A phenylalanine on one strand of the target, a glutathione-dependent peroxiredoxin from Alphaproteobacteria, is the landmark of this binding site. Nearby lie a short loop and a helix bearing a tyrosine. The binder is a nanobody, numbered sequentially along its chain rather than by an antibody scheme. All structures and outcomes here come from computation, and none has been measured at the bench.

The target sequence is: MKYTVGDEFPDVTFNWMDDNFEVQKADSRELFNNKKIILIGMPGAFSPTCSMMHLPSFIKSVKEFERLKIDEIFCVLVNDVYVAKVWGETTGANKAGIRIITDPLSILAETLDFEFTVKGTGLLRRLQRFTAVINNKKIEKLYFEKERGVCDMTSAQTVLKDLA

The starting nanobody is: QVQLQESGGGLVQPGGSLRLSCAASGSNSGLFIVGWYRQVPGKERELVATIMPLGVTKFADSARGRFTISRGNAKNTVYLQMNNLKPEDTAVYYCWSLTPWSDGKKTWGQGTQVTVSS

A model of the two together, with the target as the first chain:
Amino acid sequence: MKYTVGDEFPDVTFNWMDDNFEVQKADSRELFNNKKIILIGMPGAFSPTCSMMHLPSFIKSVKEFERLKIDEIFCVLVNDVYVAKVWGETTGANKAGIRIITDPLSILAETLDFEFTVKGTGLLRRLQRFTAVINNKKIEKLYFEKERGVCDMTSAQTVLKDLA
Amino acid sequence: QVQLQESGGGLVQPGGSLRLSCAASGSNSGLFIVGWYRQVPGKERELVATIMPLGVTKFADSARGRFTISRGNAKNTVYLQMNNLKPEDTAVYYCWSLTPWSDGKKTWGQGTQVTVSS
Repeated sequence: MKYTVGDEFPDVTFNWMDDNFEVQKADSRELFNNKKIILIGMPGAFSPTCSMMHLPSFIKSVKEFERLKIDEIFCVLVNDVYVAKVWGETTGANKAGIRIITDPLSILAETLDFEFTVKGTGLLRRLQRFTAVINNKKIEKLYFEKERGVCDMTSAQTVLKDLA
Repeated sequence: QVQLQESGGGLVQPGGSLRLSCAASGSNSGLFIVGWYRQVPGKERELVATIMPLGVTKFADSARGRFTISRGNAKNTVYLQMNNLKPEDTAVYYCWSLTPWSDGKKTWGQGTQVTVSS
């Protein structure tokens, strides 16, 4: 990871499909300005750990984070907006108010130096798993795993314990 | 290119039912994501129901529990079943579709009028 606690989060553009099925585009400066947010990054929609552990832990905890003054939770993927939209609906993330955004050209993954590829399964230029607490574009907390396929240090439970 | 045609609108008494159809034709007319908007003159459009691949559905609060959305057997038709209709449901109903290769641009039908007389 090229960035650390205290750094300003990089200026990157995200795409997503909103609740009206319109494609939206905004950069991180616009999205994170004057807010305290959580950004969860992960390899992709419909993958096992993303679908069964990382994202669900945050969905379950949305109200607890609201009480702790978190303004919004974002989930970033290296997927197209169609995959991200359907995944957000099927996981319940969209209903819970978690905004799923995409980095389809792997720009954030490359900028963070947190990219990986597994050719045999077609996981190309994917974002490694992390969780970040970002306050007005500055990184206040940063969590990542030692191994792919693990969700422990990046889970909502870890972040809640640390913020409590 | 996909072309959409709505049908099944009409006049119905409060408490009644209507079934709207959205039929696709043209090249690559298989439906991917399909939704229904309704428009009352002078008001903003309301997205009332959406169906996604694998039967994933989403409804506006005003429609939840009264409306259902489904795909036809041929996969080129989507139905909006509207039950327990209220005067507030009076609108022009438009279907729209998205395909993965349309660069996020919706294709729209021409609309069908639904009138619920009180």

At the outset, the target's Phe21 is surrounded by the binder's Ile33, Leu47, Thr50, Met52, Trp96 and Lys106, while the target's Tyr82 meets the CDR1 and CDR3 loops. Each design is built on, and compared with, the best one so far, called the current lead.

## Serine at 99

If we introduce Thr99Ser in CDR3, does predicted binding go down? No, it holds steady. Both residues hydrogen-bond to the target's Tyr82 through their backbone, so threonine's extra methyl group appears to have little to do. The starting design remains the current lead.

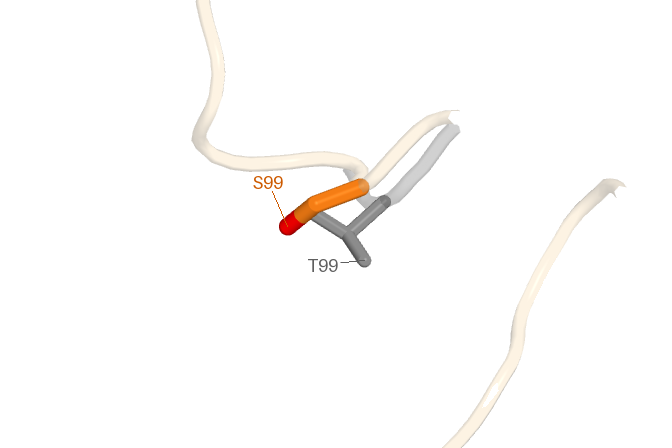
Thr99Ser, with no target residue near enough to draw; close-ups show the old side chain in gray, the new one in orange and target residues in blue. Here and below, any dashes link polar atoms that lie close in one sampled model; the text counts only contacts that most of the models share.

## Alanine at 50

A quick check on Thr50Ala in CDR2: predicted gain, loss or wash? A gain. Alanine still touches the target's Phe21, and new contacts appear elsewhere. The binder's framework Tyr37 hydrogen-bonds to the backbone of the target's Asn20, and the binder's Lys58 settles against Asp19 and Phe21. Trimming a branched, polar side chain probably lets the target's ring and adjoining loop sit more snugly. This design becomes the current lead.

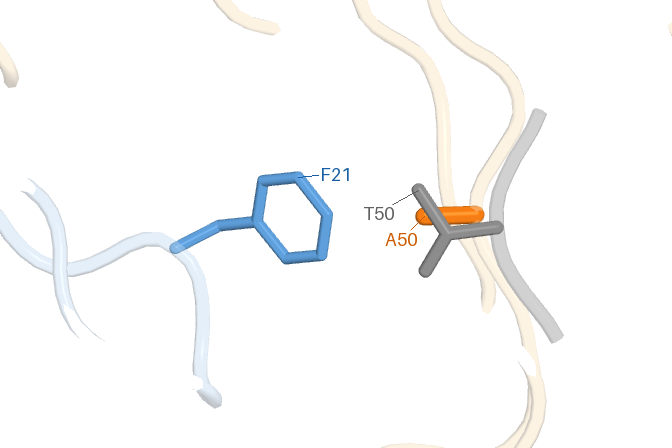
Thr50Ala beside the target's Phe21.

## Glutamate at 33

Is it fair to say that Ile33Glu, in CDR1, outperforms the current lead in predicted binding? No, it falls far short. Isoleucine rests against the target's Phe21 and Tyr82, whereas with glutamate the complex cannot be modelled reliably. A charge among aromatic rings would have to shed water with little in return, a likely cause of the loss. Ile33 stays.

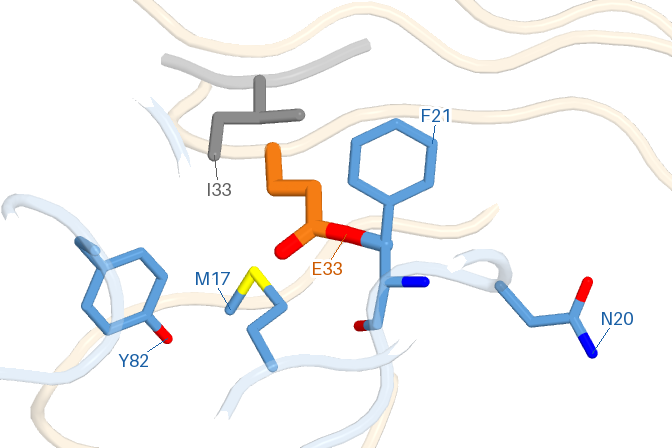
Ile33Glu with the target's Met17, Asn20, Phe21 and Tyr82.

## Phenylalanine at 99

So if we put in Thr99Phe, does predicted binding drop? No, it stays about level. The backbone hydrogen bond to the target's Tyr82 persists, and the ring finds no new partner. Since both a smaller and a much larger residue are tolerated, this side chain probably points away from the target. The swap is not kept.

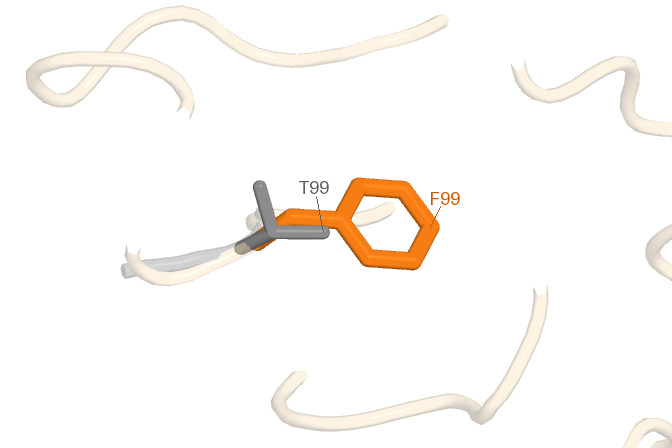
Thr99Phe, with no target residue close enough to be shown.

## Tyrosine at 102

What about Ser102Tyr in CDR3: is the prediction a gain, a loss or a wash? A loss. Neither serine nor tyrosine makes lasting contact with the target, so the contacts do not explain the result. The current lead keeps its serine.

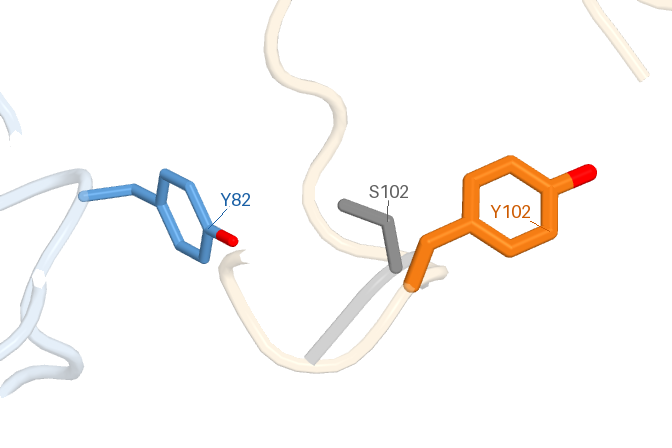
Ser102Tyr and the target's Tyr82.

## Histidine at 104

Does Gly104His, also in CDR3, beat the current lead in predicted binding? Yes, it does. Glycine only grazes the target's Val23 and Tyr82, while histidine lies against both and hydrogen-bonds to Tyr82. A flat ring with polar nitrogens seems well suited to a partner like tyrosine, which is both aromatic and polar, and it probably fills space that glycine leaves empty. The swap joins Thr50Ala in the current lead.

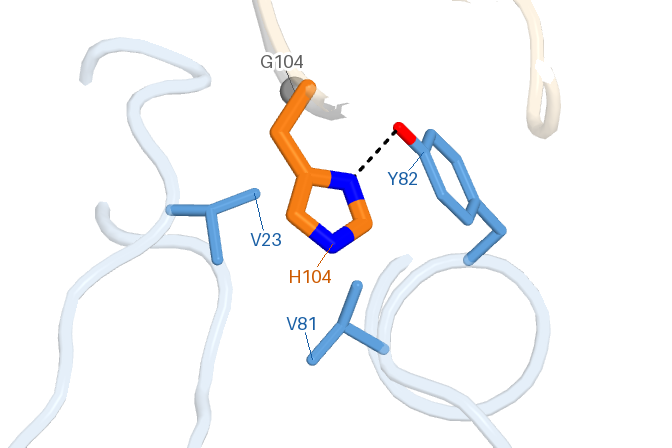
Gly104His with the target's Val23, Val81 and Tyr82.

## Tyrosine at 58, aspartate at 99

If we introduce Lys58Tyr + Thr99Asp, in CDR2 and CDR3, does predicted binding go down? Yes, sharply. Lys58 forms salt bridges with the target's Asp19 and Glu89 and leans on Phe21, while Thr99 supplies its backbone bond to Tyr82. With both replaced, no trustworthy arrangement of the complex emerges.

Losing the positive charge is the more obvious suspect, given the tolerance seen at 99. Neither swap is tested alone, though, and aspartate could do harm of its own. Both are set aside.

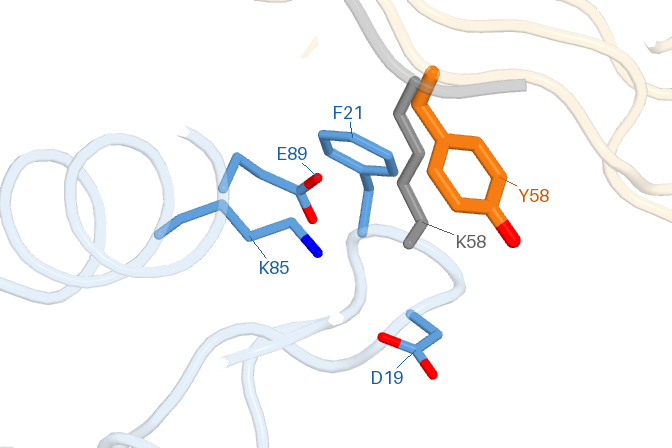
Lys58Tyr with the target's Asp19, Phe21, Lys85 and Glu89.

## Proline at 106

How does Lys106Pro in CDR3 come out: predicted gain, loss or wash? A large loss. Lysine hydrogen-bonds to the backbone of the target's Asn20 and Phe21, lies along the Phe21 side chain and forms a salt bridge with Glu22. Proline holds on to none of these. It lacks lysine's reach and charge, and its rigid ring may also distort the loop. Lys106 stays.

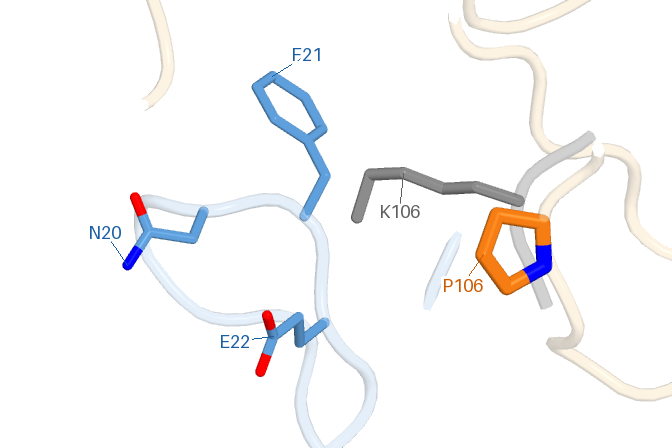
Lys106Pro with the target's Asn20, Phe21 and Glu22.

## Proline at 98

Can we say that Leu98Pro, early in CDR3, is predicted to outperform the current lead? No, it does far worse. Leucine makes hydrophobic contact with the target's Met17 and Phe21, but the proline design has no dependable binding position. Proline shortens the side chain and constrains the backbone just before the residue that bonds to Tyr82, and either effect could be responsible. Leu98 is retained.

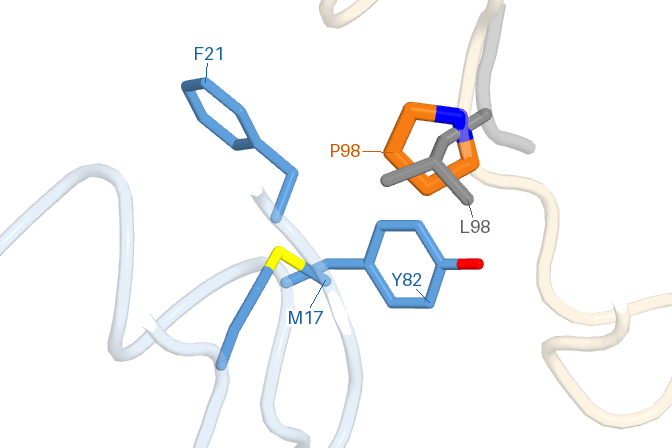
Leu98Pro with the target's Met17, Phe21 and Tyr82.

## Arginine at 58

So with Lys58Arg, does predicted binding fall? No, it is much the same. Arginine preserves the salt bridges to the target's Asp19 and Glu89 and the contact with Phe21, and like lysine it sits near the similarly charged Lys85. The binder's Val56 picks up a contact with Glu89, to no clear benefit. Either long, positive side chain appears to serve, and the current lead keeps lysine.

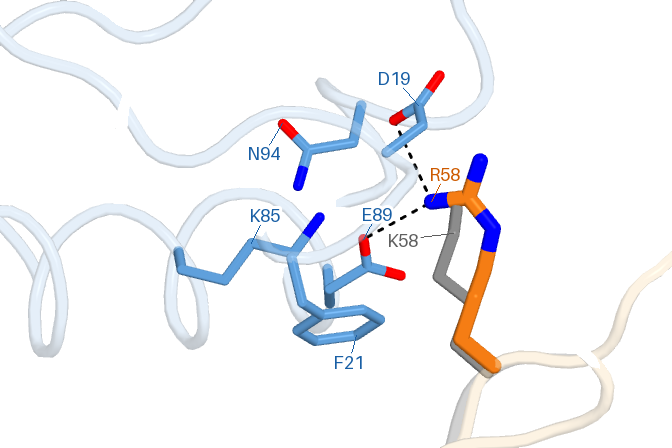
Lys58Arg with the target's Asp19, Phe21, Lys85, Glu89 and Asn94.

## Leucine at 33

A quick check on Ile33Leu: does the prediction show a gain, a loss or a wash? A wash. In the current lead, isoleucine touches the target's Met17 and Phe21; leucine keeps Met17 but trades Phe21 for Tyr82. Exchanging one aromatic neighbour for another, with no change in size or polarity, plausibly evens out. The swap is not carried forward.

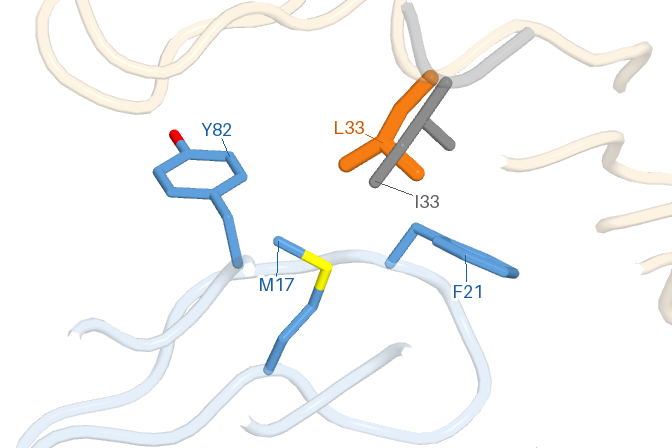
Ile33Leu with the target's Met17, Phe21 and Tyr82.

## Leucine at 100

Is Pro100Leu, in CDR3, expected to bind better than the current lead? No, it underperforms. Both side chains rest on the target's Tyr82, but with leucine the neighbouring Thr99 loses its backbone hydrogen bond to that tyrosine. Proline's stiffness probably holds the loop in the shape this bond requires, so a residue can matter beyond what it touches. Pro100 stays.

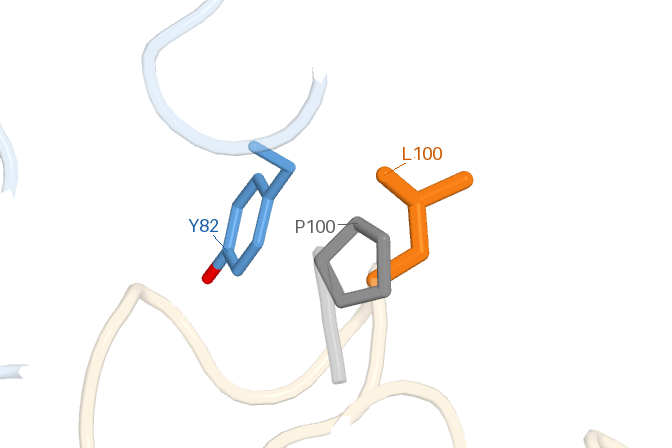
Pro100Leu beside the target's Tyr82.

## Methionine at 33, serine at 99

If we introduce Ile33Met + Thr99Ser, does predicted binding go down? No, it goes up. Methionine keeps isoleucine's contacts with the target's Met17 and Phe21 and also reaches Tyr82 and Lys85. Serine maintains the backbone bond to Tyr82.

Thr99Ser alone made little difference in an earlier design, which points to methionine as the likely source of the gain, although it is not tested by itself. Its flexible, unbranched chain seems able to span strand and helix more fully than isoleucine or leucine, without glutamate's charge. Both swaps enter the current lead.

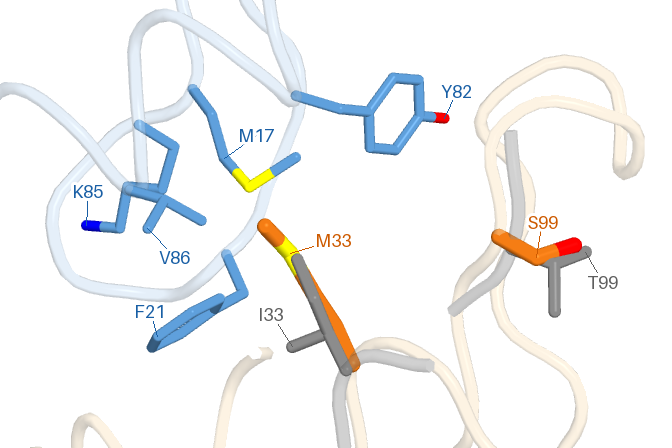
Ile33Met + Thr99Ser with the target's Met17, Phe21, Tyr82, Lys85 and Val86.

## Glycine at 99

And Ser99Gly: predicted gain, loss or wash? A wash. Even without a side chain, this position keeps its hydrogen bond to the target's Tyr82, as suits a contact made by the backbone. The binder's Leu98 gains a contact with Phe21, but the overall result hardly moves. Serine stays.

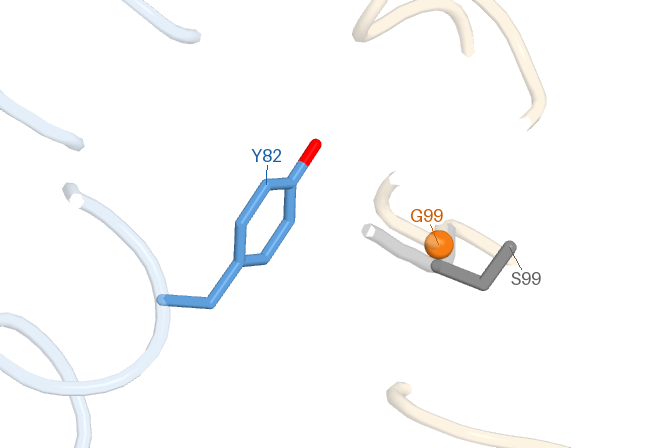
Ser99Gly near the target's Tyr82.

## Tyrosine at 32, glycine at 103

Is it fair to say that Phe32Tyr + Asp103Gly, in CDR1 and CDR3, outperforms the current lead in predicted binding? No, the two are on par. Either ring at 32 sits against the target's Tyr82, and the added hydroxyl finds no partner on the target. Neither residue at 103 engages the target consistently. Both swaps may be harmless, though small opposing effects cannot be excluded, and neither is kept.

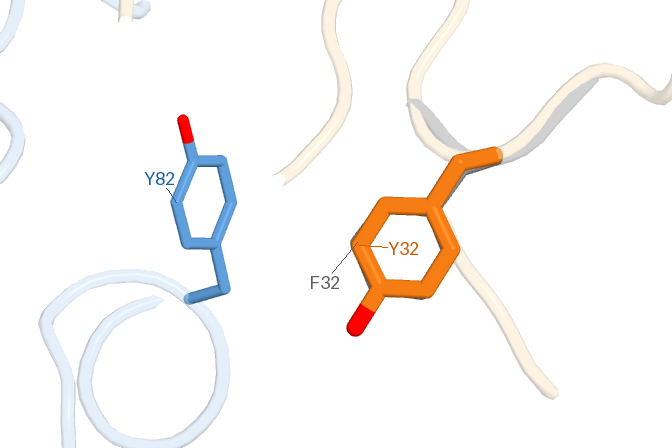
Phe32Tyr beside the target's Tyr82.

## What this target wants

The best design overall carries Ile33Met + Thr50Ala + Thr99Ser + Gly104His. It is predicted to bind far better than the starting nanobody, with moderate confidence in the modelled interface.

Its sequence is: QVQLQESGGGLVQPGGSLRLSCAASGSNSGLFMVGWYRQVPGKERELVAAIMPLGVTKFADSARGRFTISRGNAKNTVYLQMNNLKPEDTAVYYCWSLSPWSDHKKTWGQGTQVTVSS

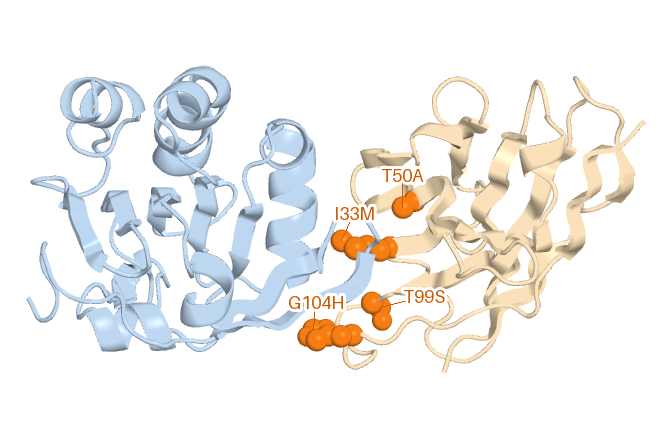
The whole final complex, with the target in pale blue, the binder in pale orange and side chains that differ from the start as orange spheres.

The predictions favor a close, largely hydrophobic fit around the target's Phe21. On the binder, that means a small side chain at 50, a flexible nonpolar one such as methionine at 33, and leucine at 98 beside the target's Met17. The binder's Leu47, Met52 and Trp96 complete the enclosure, though they are never varied here.

Around the target's Tyr82, they favor an aromatic ring at binder position 32, histidine at 104, and proline at 100, which appears to support the backbone hydrogen bond from 99. The side chain at 99 matters little among threonine, serine, phenylalanine and glycine. For the target's acidic residues, they favor long, positive partners: lysine or arginine at 58 for Asp19 and Glu89, and lysine at 106 for Glu22.

The same predictions argue against glutamate at 33, proline at 98 or 106, leucine at 100, tyrosine at 102, and tyrosine at 58 combined with aspartate at 99.